# Side-chain replacements in a minibinder against a DUF2203 protein

The starting design was a 71-residue minibinder modelled with two helices lying against its target, a DUF2203 domain-containing protein from Cyanobacteriota.

Target sequence: MSDHQNSSPDHDDFDLGAAIFELESAIARLKERYHQVETDKHRQQELETEKKELEKQLKRNPQNSLKSEIQLINQQLEEIEVRLESELFKWSSLKEPFWQIIRFGGVGIIIGWILKTLTL

Starting design: QEELEKELLKQILKELEEIQMKIKFLLFFVIYIIENDGGDGSEEAREYLKKLIELFEETKELKEEIKKSLQ

Predicted structure:
Amino acid sequence: MSDHQNSSPDHDDFDLGAAIFELESAIARLKERYHQVETDKHRQQELETEKKELEKQLKRNPQNSLKSEIQLINQQLEEIEVRLESELFKWSSLKEPFWQIIRFGGVGIIIGWILKTLTL
Amino acid sequence: QEELEKELLKQILKELEEIQMKIKFLLFFVIYIIENDGGDGSEEAREYLKKLIELFEETKELKEEIKKSLQ
């Protein structure tokens, strides 16, 4: 009859310091992503303004050099759009199951706190 | 093009709100430790509380900035 269990206490419990560090890192990454989006937004606005001005000049004085500049701006605008589309796709693929963490750790704490409050 | 930037900002805002929820859960957890006075861990728990409050304020500032950018 073998009904033994070799049980050593597992002291690798929830590491609060590591969880806080991961949240701090996640905030830093979101700040960087926000700044990148804002930079691309401002760059697009600058390029659209420059293109509009060049189109006005082209109407008054048709030149092949103006057409080439407008075409170059269109290429730069397309590059920004592709970059933003690529970021949107990568972002949607990286989502994590946040609720599993809450279900196994956070919900129990909340329920316990609520029951403590109600049984005053 | 404008819609693409708005979608990215909305996704960042959604992720930020999820981080805020995680911070709130950790705040409840740390407050529980402090109220039950776990002995040697109490001073460490108070340091974690200060850090979590700082992070939450940081997320509020970023959230407000993103909302302005969406308008």
């Amino acid at each position: 009859m073998s009904d033994h269990q070799n049980s050593s206490p597992d002291h690798d419990d929830f590491d609060l310091g590591a969880a806080i560090f991961e949240l701090e890192s996640a905030i830093a990454r979101l700040k960087e992503r926000y700044h990148q989006v804002e930079t691309d937004k401002h760059r697009q606005q600058e390029l659209e303004t420059e293109k509009k001005e060049l189109e006005k000049q082209l109407k008054r004085n048709p030149q092949n050099s103006l057409k080439s500049e407008i075409q170059l701006i269109n290429q730069q605008l397309e590059e920004i759009e592709v970059r933003l589309e690529s970021e949107l796709f990568k972002w949607s693929s990286l989502k994590e199951p946040f609720w599993q963490i809450i279900r196994f750790g956070g919900v129990g704490i909340i329920i316990g706190w609520i029951l403590k409050t109600l049984t005053l | 093009q404008e819609e693409l930037e708005k979608e990215l900002l909305k996704q960042i805002l959604k992720e930020l709100e999820e981080i805020q929820m995680k911070i709130k859960f950790l705040l409840f957890f740390v407050i529980y430790i402090i109220e039950n006075d776990g002995g040697d861990g109490s001073e460490e728990a108070r340091e974690y509380l200060k850090k979590l409050i700082e992070l939450f304020e940081e997320t509020k500032e970023l959230k407000e900035e993103i909302k302005k950018s969406l308008q």

Early in the binder's first helix, L4, E5, E7 and L8 met a patch that included target V37, K41, L84 and L88. Binder L9, I12, L16 and I19 followed the target helix from V37 back to A26, and binder F25, L26, F29 and V30 reached the region of target F14, L16 and I102. The second helix ran the other way, from binder Y48 beside target L16 to binder S69, which hydrogen-bonded to target E38 and K41. Along it, binder K51 and E58 formed salt bridges with target E24 and K31, respectively.

All structures and effects on binding were computational predictions, not measurements. A script chose the replacements, and each mutant was made from and compared with the template, the best design up to that point.

## Contacts along both binder helices

The first mutant, M21A/Y48D, changed binder M21, which rested on target W99, and binder Y48, which covered target L16, G17 and I20. The pair was scored as inconsequential for predicted binding. Binder A21 made no lasting contact, whereas D48 still reached target L16 and I20. Binder I19 also lost target L30, and binder F29 lost target L16. Neither large side chain appeared essential.

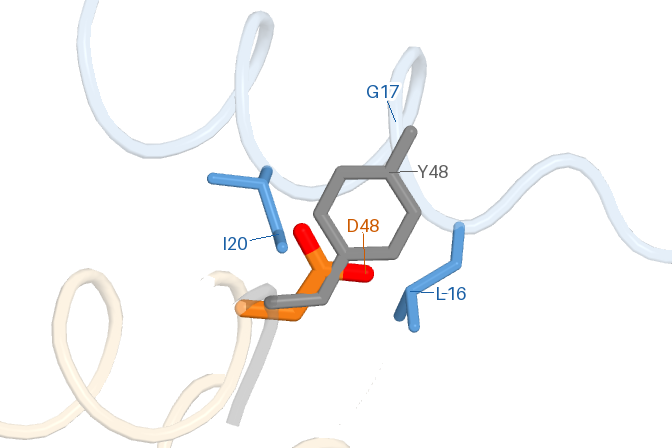
Y48D is shown with the old side chain in gray, the new one in orange, and target L16, G17 and I20 in blue. Here and below, any dashes link polar atoms that lie close in one sampled model; the text follows the consensus of the predictions, so the two can differ.

F25L/L62F altered binder F25, which lay against target I102, G106 and I110, and binder L62, which sat among target L30, K31 and Y34. Relative to the template, it was predicted to be neutral for binding. Binder L25 only grazed target V107 and I110, while F62 kept the leucine's partners, suggesting that this site had room for an aromatic ring.

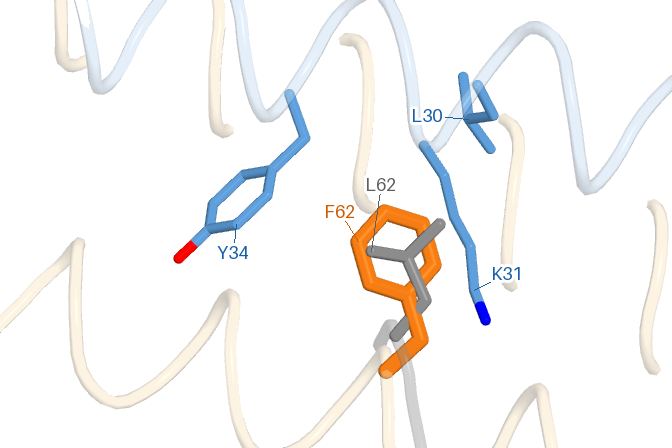
L62F is shown with target L30, K31 and Y34.

K51Y replaced the second-helix lysine that paired with target E24. Incorporating it was not expected to alter affinity. The tyrosine found no stable partner, and binder L26 gained contact with target A19 and F98. The salt bridge probably contributed little, as is common for ion pairs that compete with water.

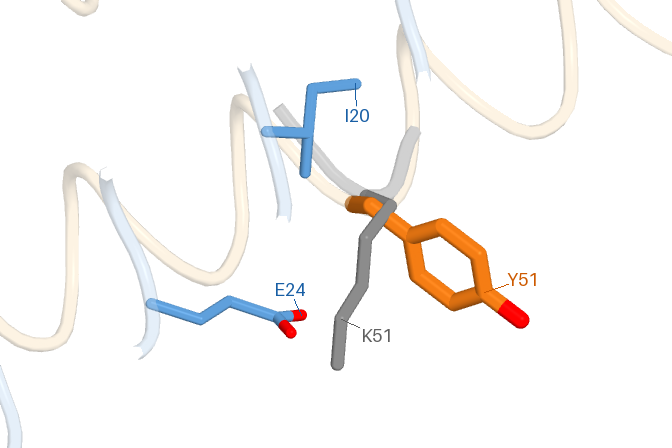
K51Y is shown with target I20 and E24.

E15I/E58P changed binder E15, which touched target L30 and W91, and binder E58, which touched target I27 and paired with target K31. The computed verdict was strongly detrimental. Binder I15 kept the same partners, but P58 no longer engaged the target. Contacts also shifted along the first helix, where I19, K22 and F29 lost target L30, L23 and L16, respectively. Proline lacks an amide hydrogen and may have disrupted the second helix, although neither replacement was tested alone.

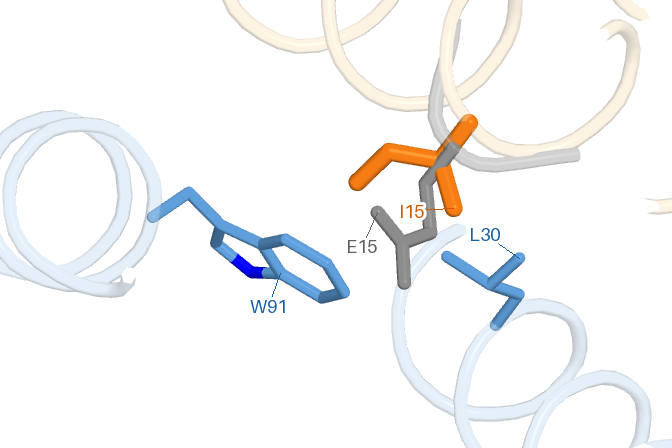
E15I is shown with target L30 and W91.

E58V replaced only the binder glutamate beside target I27 and K31. It was judged likely to be neutral for modelled binding. The valine merely brushed target I27 and could not form a salt bridge. Loss of that ion pair was therefore an unlikely explanation, on its own, for the preceding result.

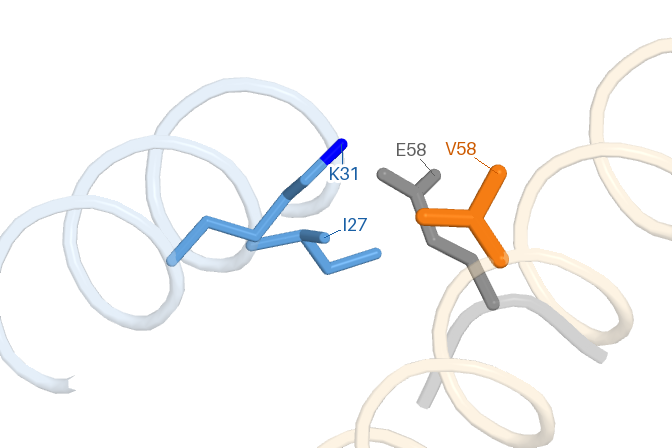
E58V is shown with target I27 and K31.

## The first helix and adjoining second-helix sites

L8I changed the binder leucine that nestled among target V37, L84, E87 and L88. Its incorporation was predicted to leave affinity about the same. The isoleucine kept these partners except E87, and binder I19 lost contact with target L30. The patch seemed tolerant of a change in side-chain branching.

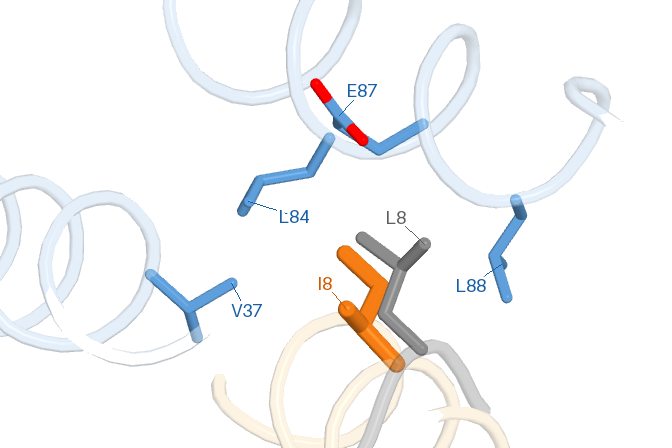
L8I is shown with target V37, L84, E87 and L88.

E7L/L8A altered the same leucine together with binder E7, which leaned on target L88. This mutant was scored as making little difference to predicted binding. Binder L7 stayed on target L88, A8 only skimmed target V37 and L88, and binder L4 gained target E81. A bulky nonpolar group at position 8 was apparently dispensable, unless L7 compensated for its removal.

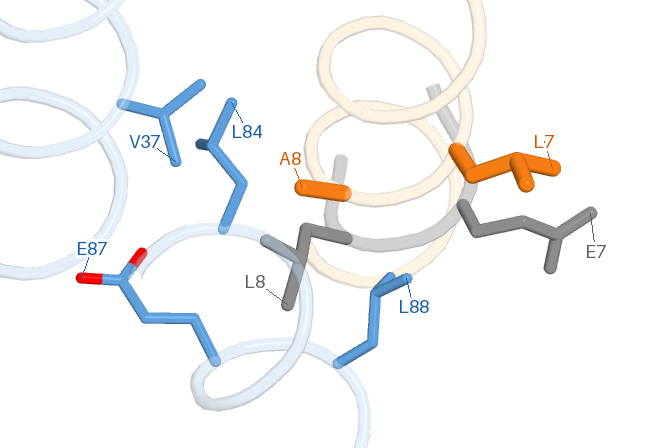
E7L/L8A is shown with target V37, L84, E87 and L88.

Midway along the first helix, I19E/K22N replaced an isoleucine contacting target A26, I27 and L30 and a lysine contacting target L23 and F98. Against the template, still the starting design, the expected effect on binding was neutral. Binder E19 lay on target L23 and A26, and N22 made only marginal contact with target L23, W99 and R103. Binder I23 newly met target L23, which may have offset some lost packing.

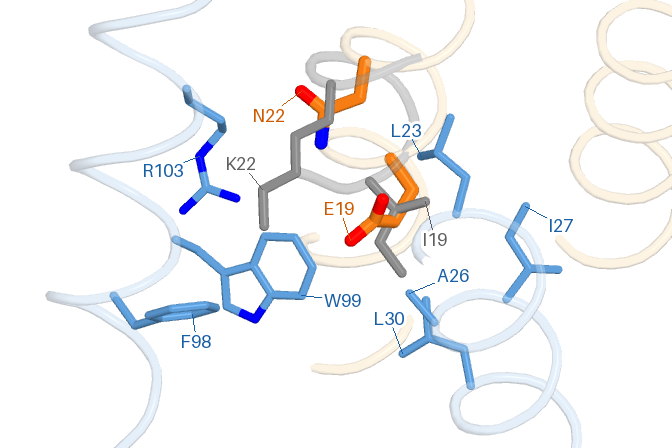
I19E/K22N is shown with target L23, A26, I27, L30, F98, W99 and R103.

L8N/E65D changed binder L8, in the patch of target V37, L84, E87 and L88, and binder E65, which rested on target Y34. Incorporating the pair was predicted to boost affinity, and this mutant became the template. Binder N8 retained target V37 and L88 while hydrogen-bonding to target R33 and the backbone of target L84. Binder D65 stayed against target Y34 and added a backbone hydrogen bond with it, and binder L4 gained target E81. A compact amide plausibly suited a site with both polar and nonpolar groups, but the gain could not be assigned to either replacement alone.

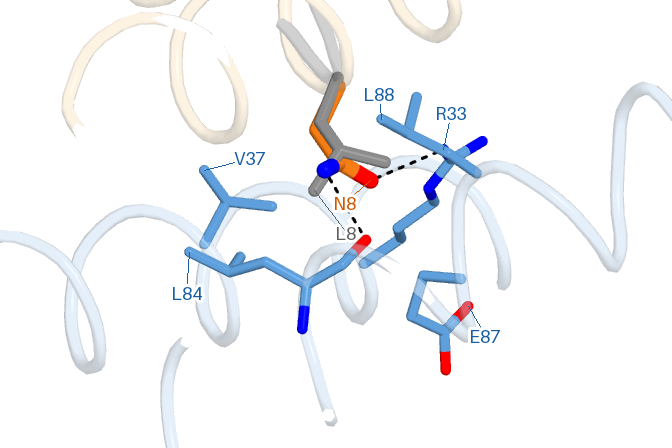
L8N is shown with target R33, V37, L84, E87 and L88.

N8D/E58F replaced that asparagine, bonded to target R33 and L84, and binder E58, beside target I27 and K31. The mutant was scored as detrimental to predicted binding. Binder D8 formed a salt bridge with target R33 but lost the bond to the target L84 backbone and the contact with target L88. Binder F58 lay on target I27 and K31 without an ion pair, and binder L62 lost target L30. Since E58V had been tolerated, aspartate's lack of a side-chain hydrogen-bond donor was a plausible cause, though the phenylalanine's bulk could also have mattered.

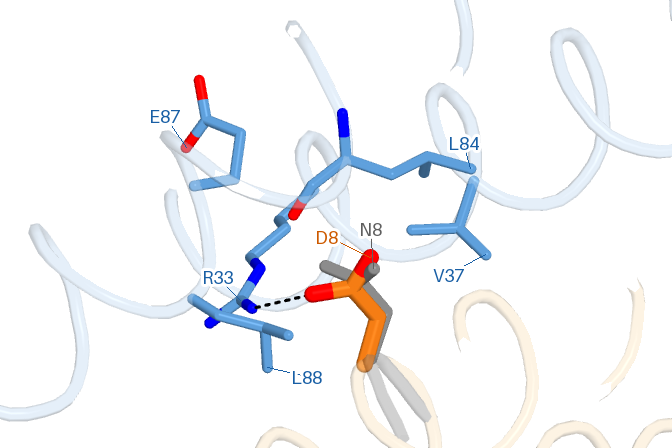
N8D is shown with target R33, V37, L84, E87 and L88, with the old binder overlaid on the new pose.

## The surface facing target L16 and I20

K51N removed the binder's ionic partner for target E24. Relative to the L8N/E65D template, it was predicted to be neutral for binding. The asparagine only grazed target I20. Elsewhere, binder Q11 hydrogen-bonded to the target L88 backbone, and binder K22 paired with target E96 and touched target F98. The original salt bridge again seemed expendable.

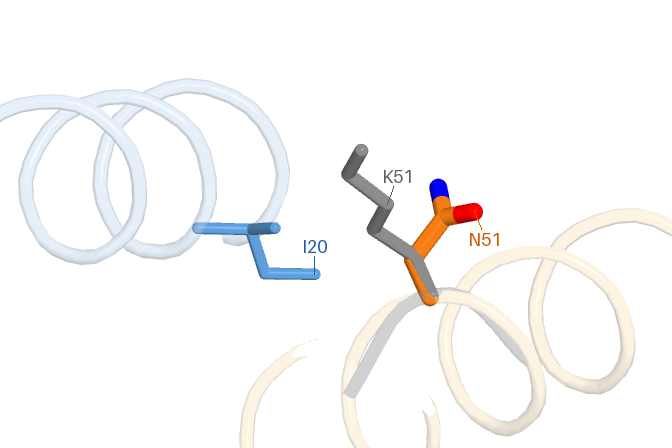
K51N is shown with target I20, with the old binder overlaid on the new pose.

V30L lengthened a first-helix side chain that sat on target L16. Incorporating it was not expected to change affinity. The leucine kept that contact, and binder Y32 gained one with target W113. The added carbon apparently offered little that valine had not supplied.

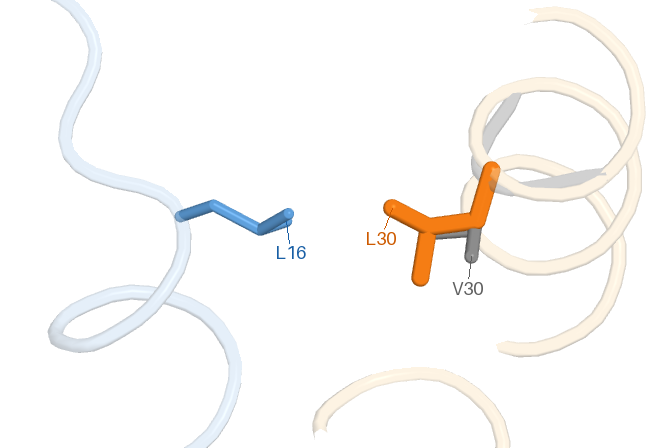
V30L is shown with target L16, with the old binder overlaid on the new pose.

K51E reversed the charge of the binder lysine paired with target E24. The computed effect on binding was inconsequential. The glutamate made only glancing contact with target I20. Tolerance of an acid here suggested that the side chain could turn toward solvent, away from target E24.

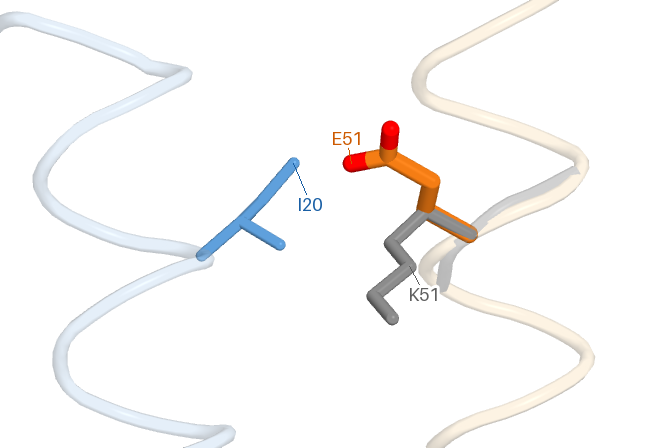
K51E is shown with target I20, with the old binder overlaid on the new pose.

## The middle and ends of the interface

N8Y/L62H changed binder N8, which bonded to target R33 and the target L84 backbone, and binder L62, which contacted target L30, K31 and Y34. Compared with the template, it was predicted to be severely detrimental to binding. Binder Y8 still bonded to target R33 and touched target V37, L84, E87 and L88, but the backbone bond was gone, and binder H62 did not reach target L30. Binder Q11, I12 and L26 also lost their respective interactions with target R33, Y34 and L16. Crowding by tyrosine, a polar histidine in a largely nonpolar site, or both could have been responsible.

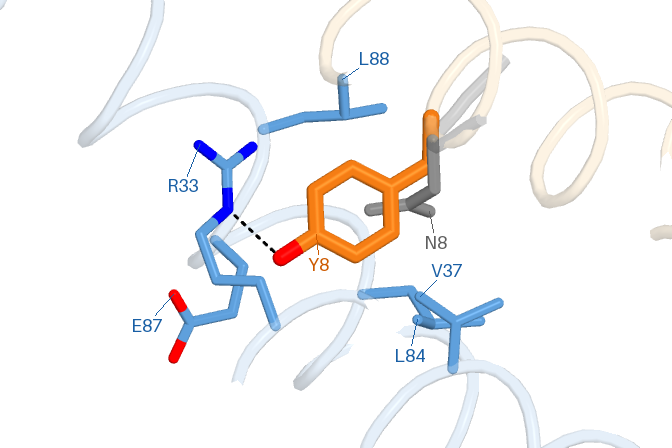
N8Y is shown with target R33, V37, L84, E87 and L88, with the old binder overlaid on the new pose.

I19V/V30A shortened binder I19, which lay on target A26, I27 and L30, and binder V30, which lay on target L16. Incorporating both was expected to leave affinity essentially unchanged. Binder V19 retained only target I27, and A30 had no persistent contact. Binder K22 and L26 gained target F98 and A19, respectively, perhaps making up for the smaller side chains.

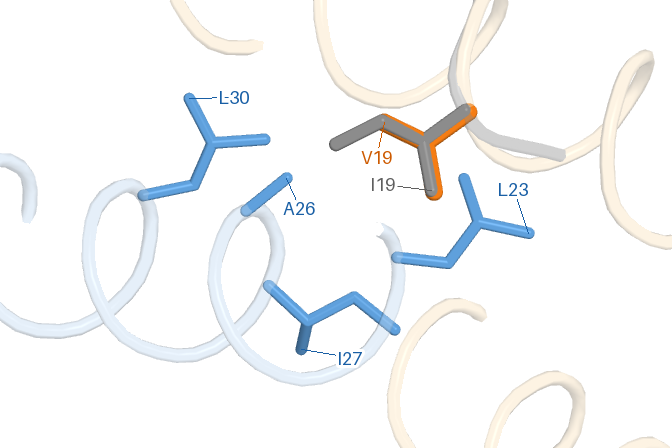
I19V is shown with target L23, A26, I27 and L30, with the old binder overlaid on the new pose.

E5Q replaced a glutamate near the binder's N terminus that rested against target K41. It was scored as inconsequential for modelled binding. The glutamine kept that contact and hydrogen-bonded to target Q44. The new bond may have been worth little more than the bonds to water it displaced.

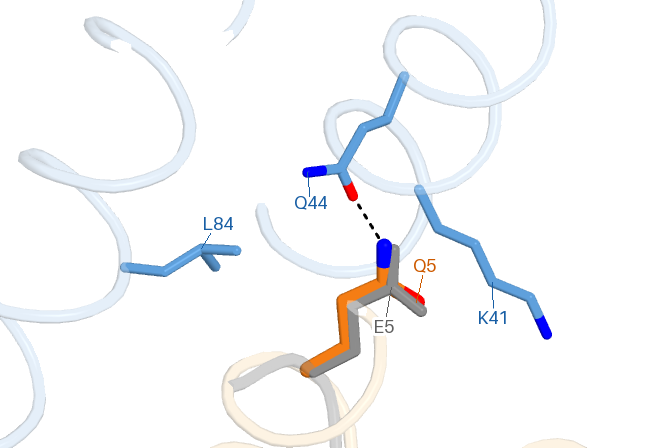
E5Q is shown with target K41, Q44 and L84, with the old binder overlaid on the new pose.

E15A/F29G truncated binder E15 and F29, which in this template touched target L30 and F14, respectively. The predicted effect on binding was neutral relative to the template. Binder A15 still met target L30, while G29 only skimmed target F104 and G105. Binder Q11 bonded to the target L88 backbone, and binder I19 and F25 gained target L23 and I102, respectively. These adjustments may have absorbed the loss of the ring.

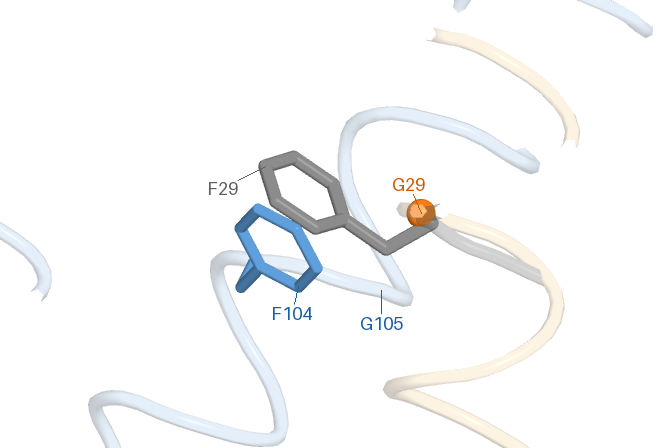
F29G is shown with target F104 and G105, with the old binder overlaid on the new pose.

E5I replaced the binder glutamate lying against target K41. Incorporating it was predicted to raise affinity, and it was carried forward with L8N/E65D as the template. The isoleucine contacted target V37, D40, K41 and L84, and binder Q11 gained a hydrogen bond to the target L88 backbone. That bond had also appeared in neutral mutants, and removing the charge with glutamine had not helped. Added nonpolar packing was thus the likelier explanation.

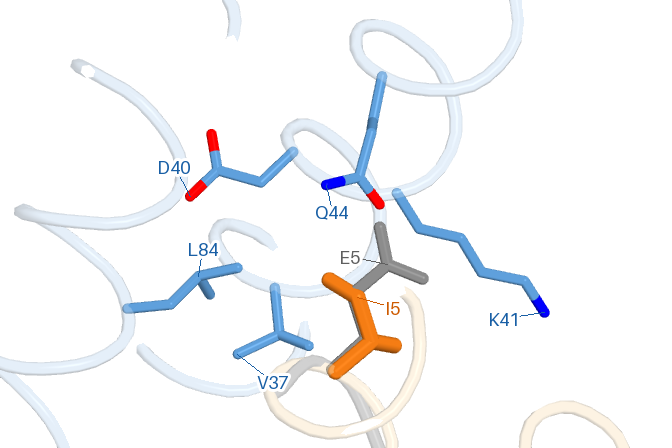
E5I is shown with target V37, D40, K41, Q44 and L84, with the old binder overlaid on the new pose.

L26N/F29Y changed binder L26, which touched target L16, and binder F29, which touched target F14. The computed verdict was that binding hardly changed. Both new side chains lay on target L16. Binder I23 gained target L23, while binder I19 and L62 lost target L30. This end of the interface appeared to tolerate added polarity.

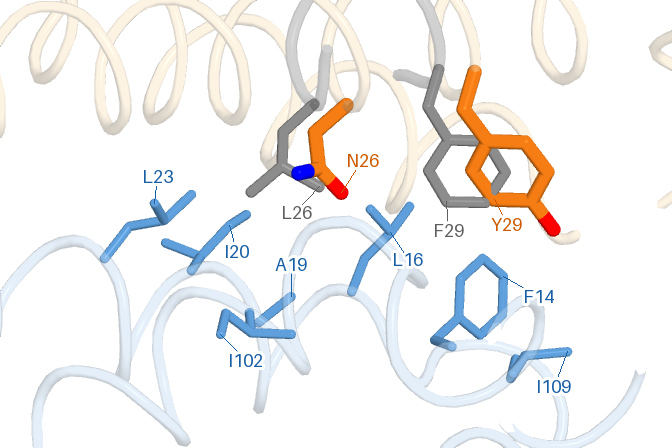
L26N/F29Y is shown with target F14, L16, A19, I20, L23, I102 and I109.

## The interface as a whole

The best design was E5I/L8N/E65D, which ranked above the starting design in predicted binding and had a confidently modelled interface.

Final design: QEELIKENLKQILKELEEIQMKIKFLLFFVIYIIENDGGDGSEEAREYLKKLIELFEETKELKEDIKKSLQ

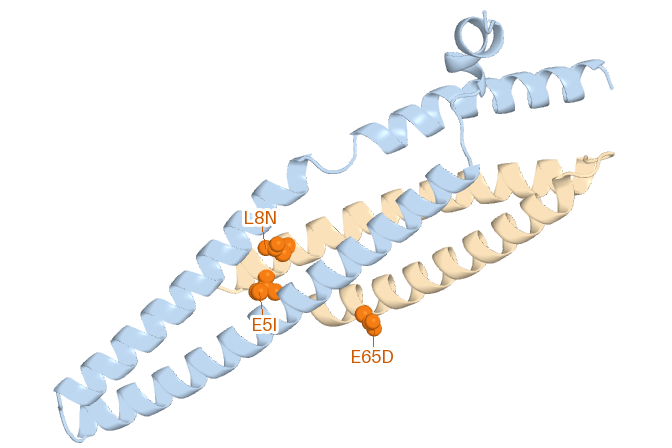
The final complex is shown with the target in pale blue, the binder in pale orange, and the E5I/L8N/E65D side chains as orange spheres.

The predictions favored a binder that laid nonpolar side chains along the target helix from L16 to V37. Binder L9, I12, L16, L52, L55 and I66 supplied much of this surface, though none was varied. Binder position 62, facing target L30, K31 and Y34, accepted leucine or phenylalanine.

Both predicted gains involved the start of the first helix. At binder position 5, isoleucine reaching target V37 and L84 was preferred to glutamate or glutamine. At position 8, the favored residue was asparagine, which bonded to target R33 and the target L84 backbone. Its benefit was seen only together with aspartate at binder position 65, against target Y34.

The predictions disfavored proline within the second helix (E15I/E58P), an acid at position 8 combined with phenylalanine at 58, and tyrosine at 8 combined with histidine at 62, without isolating the responsible replacement in any pair. They placed little value on the salt bridges of binder K51 and E58, and were largely indifferent to the replacements tried between binder positions 19 and 30.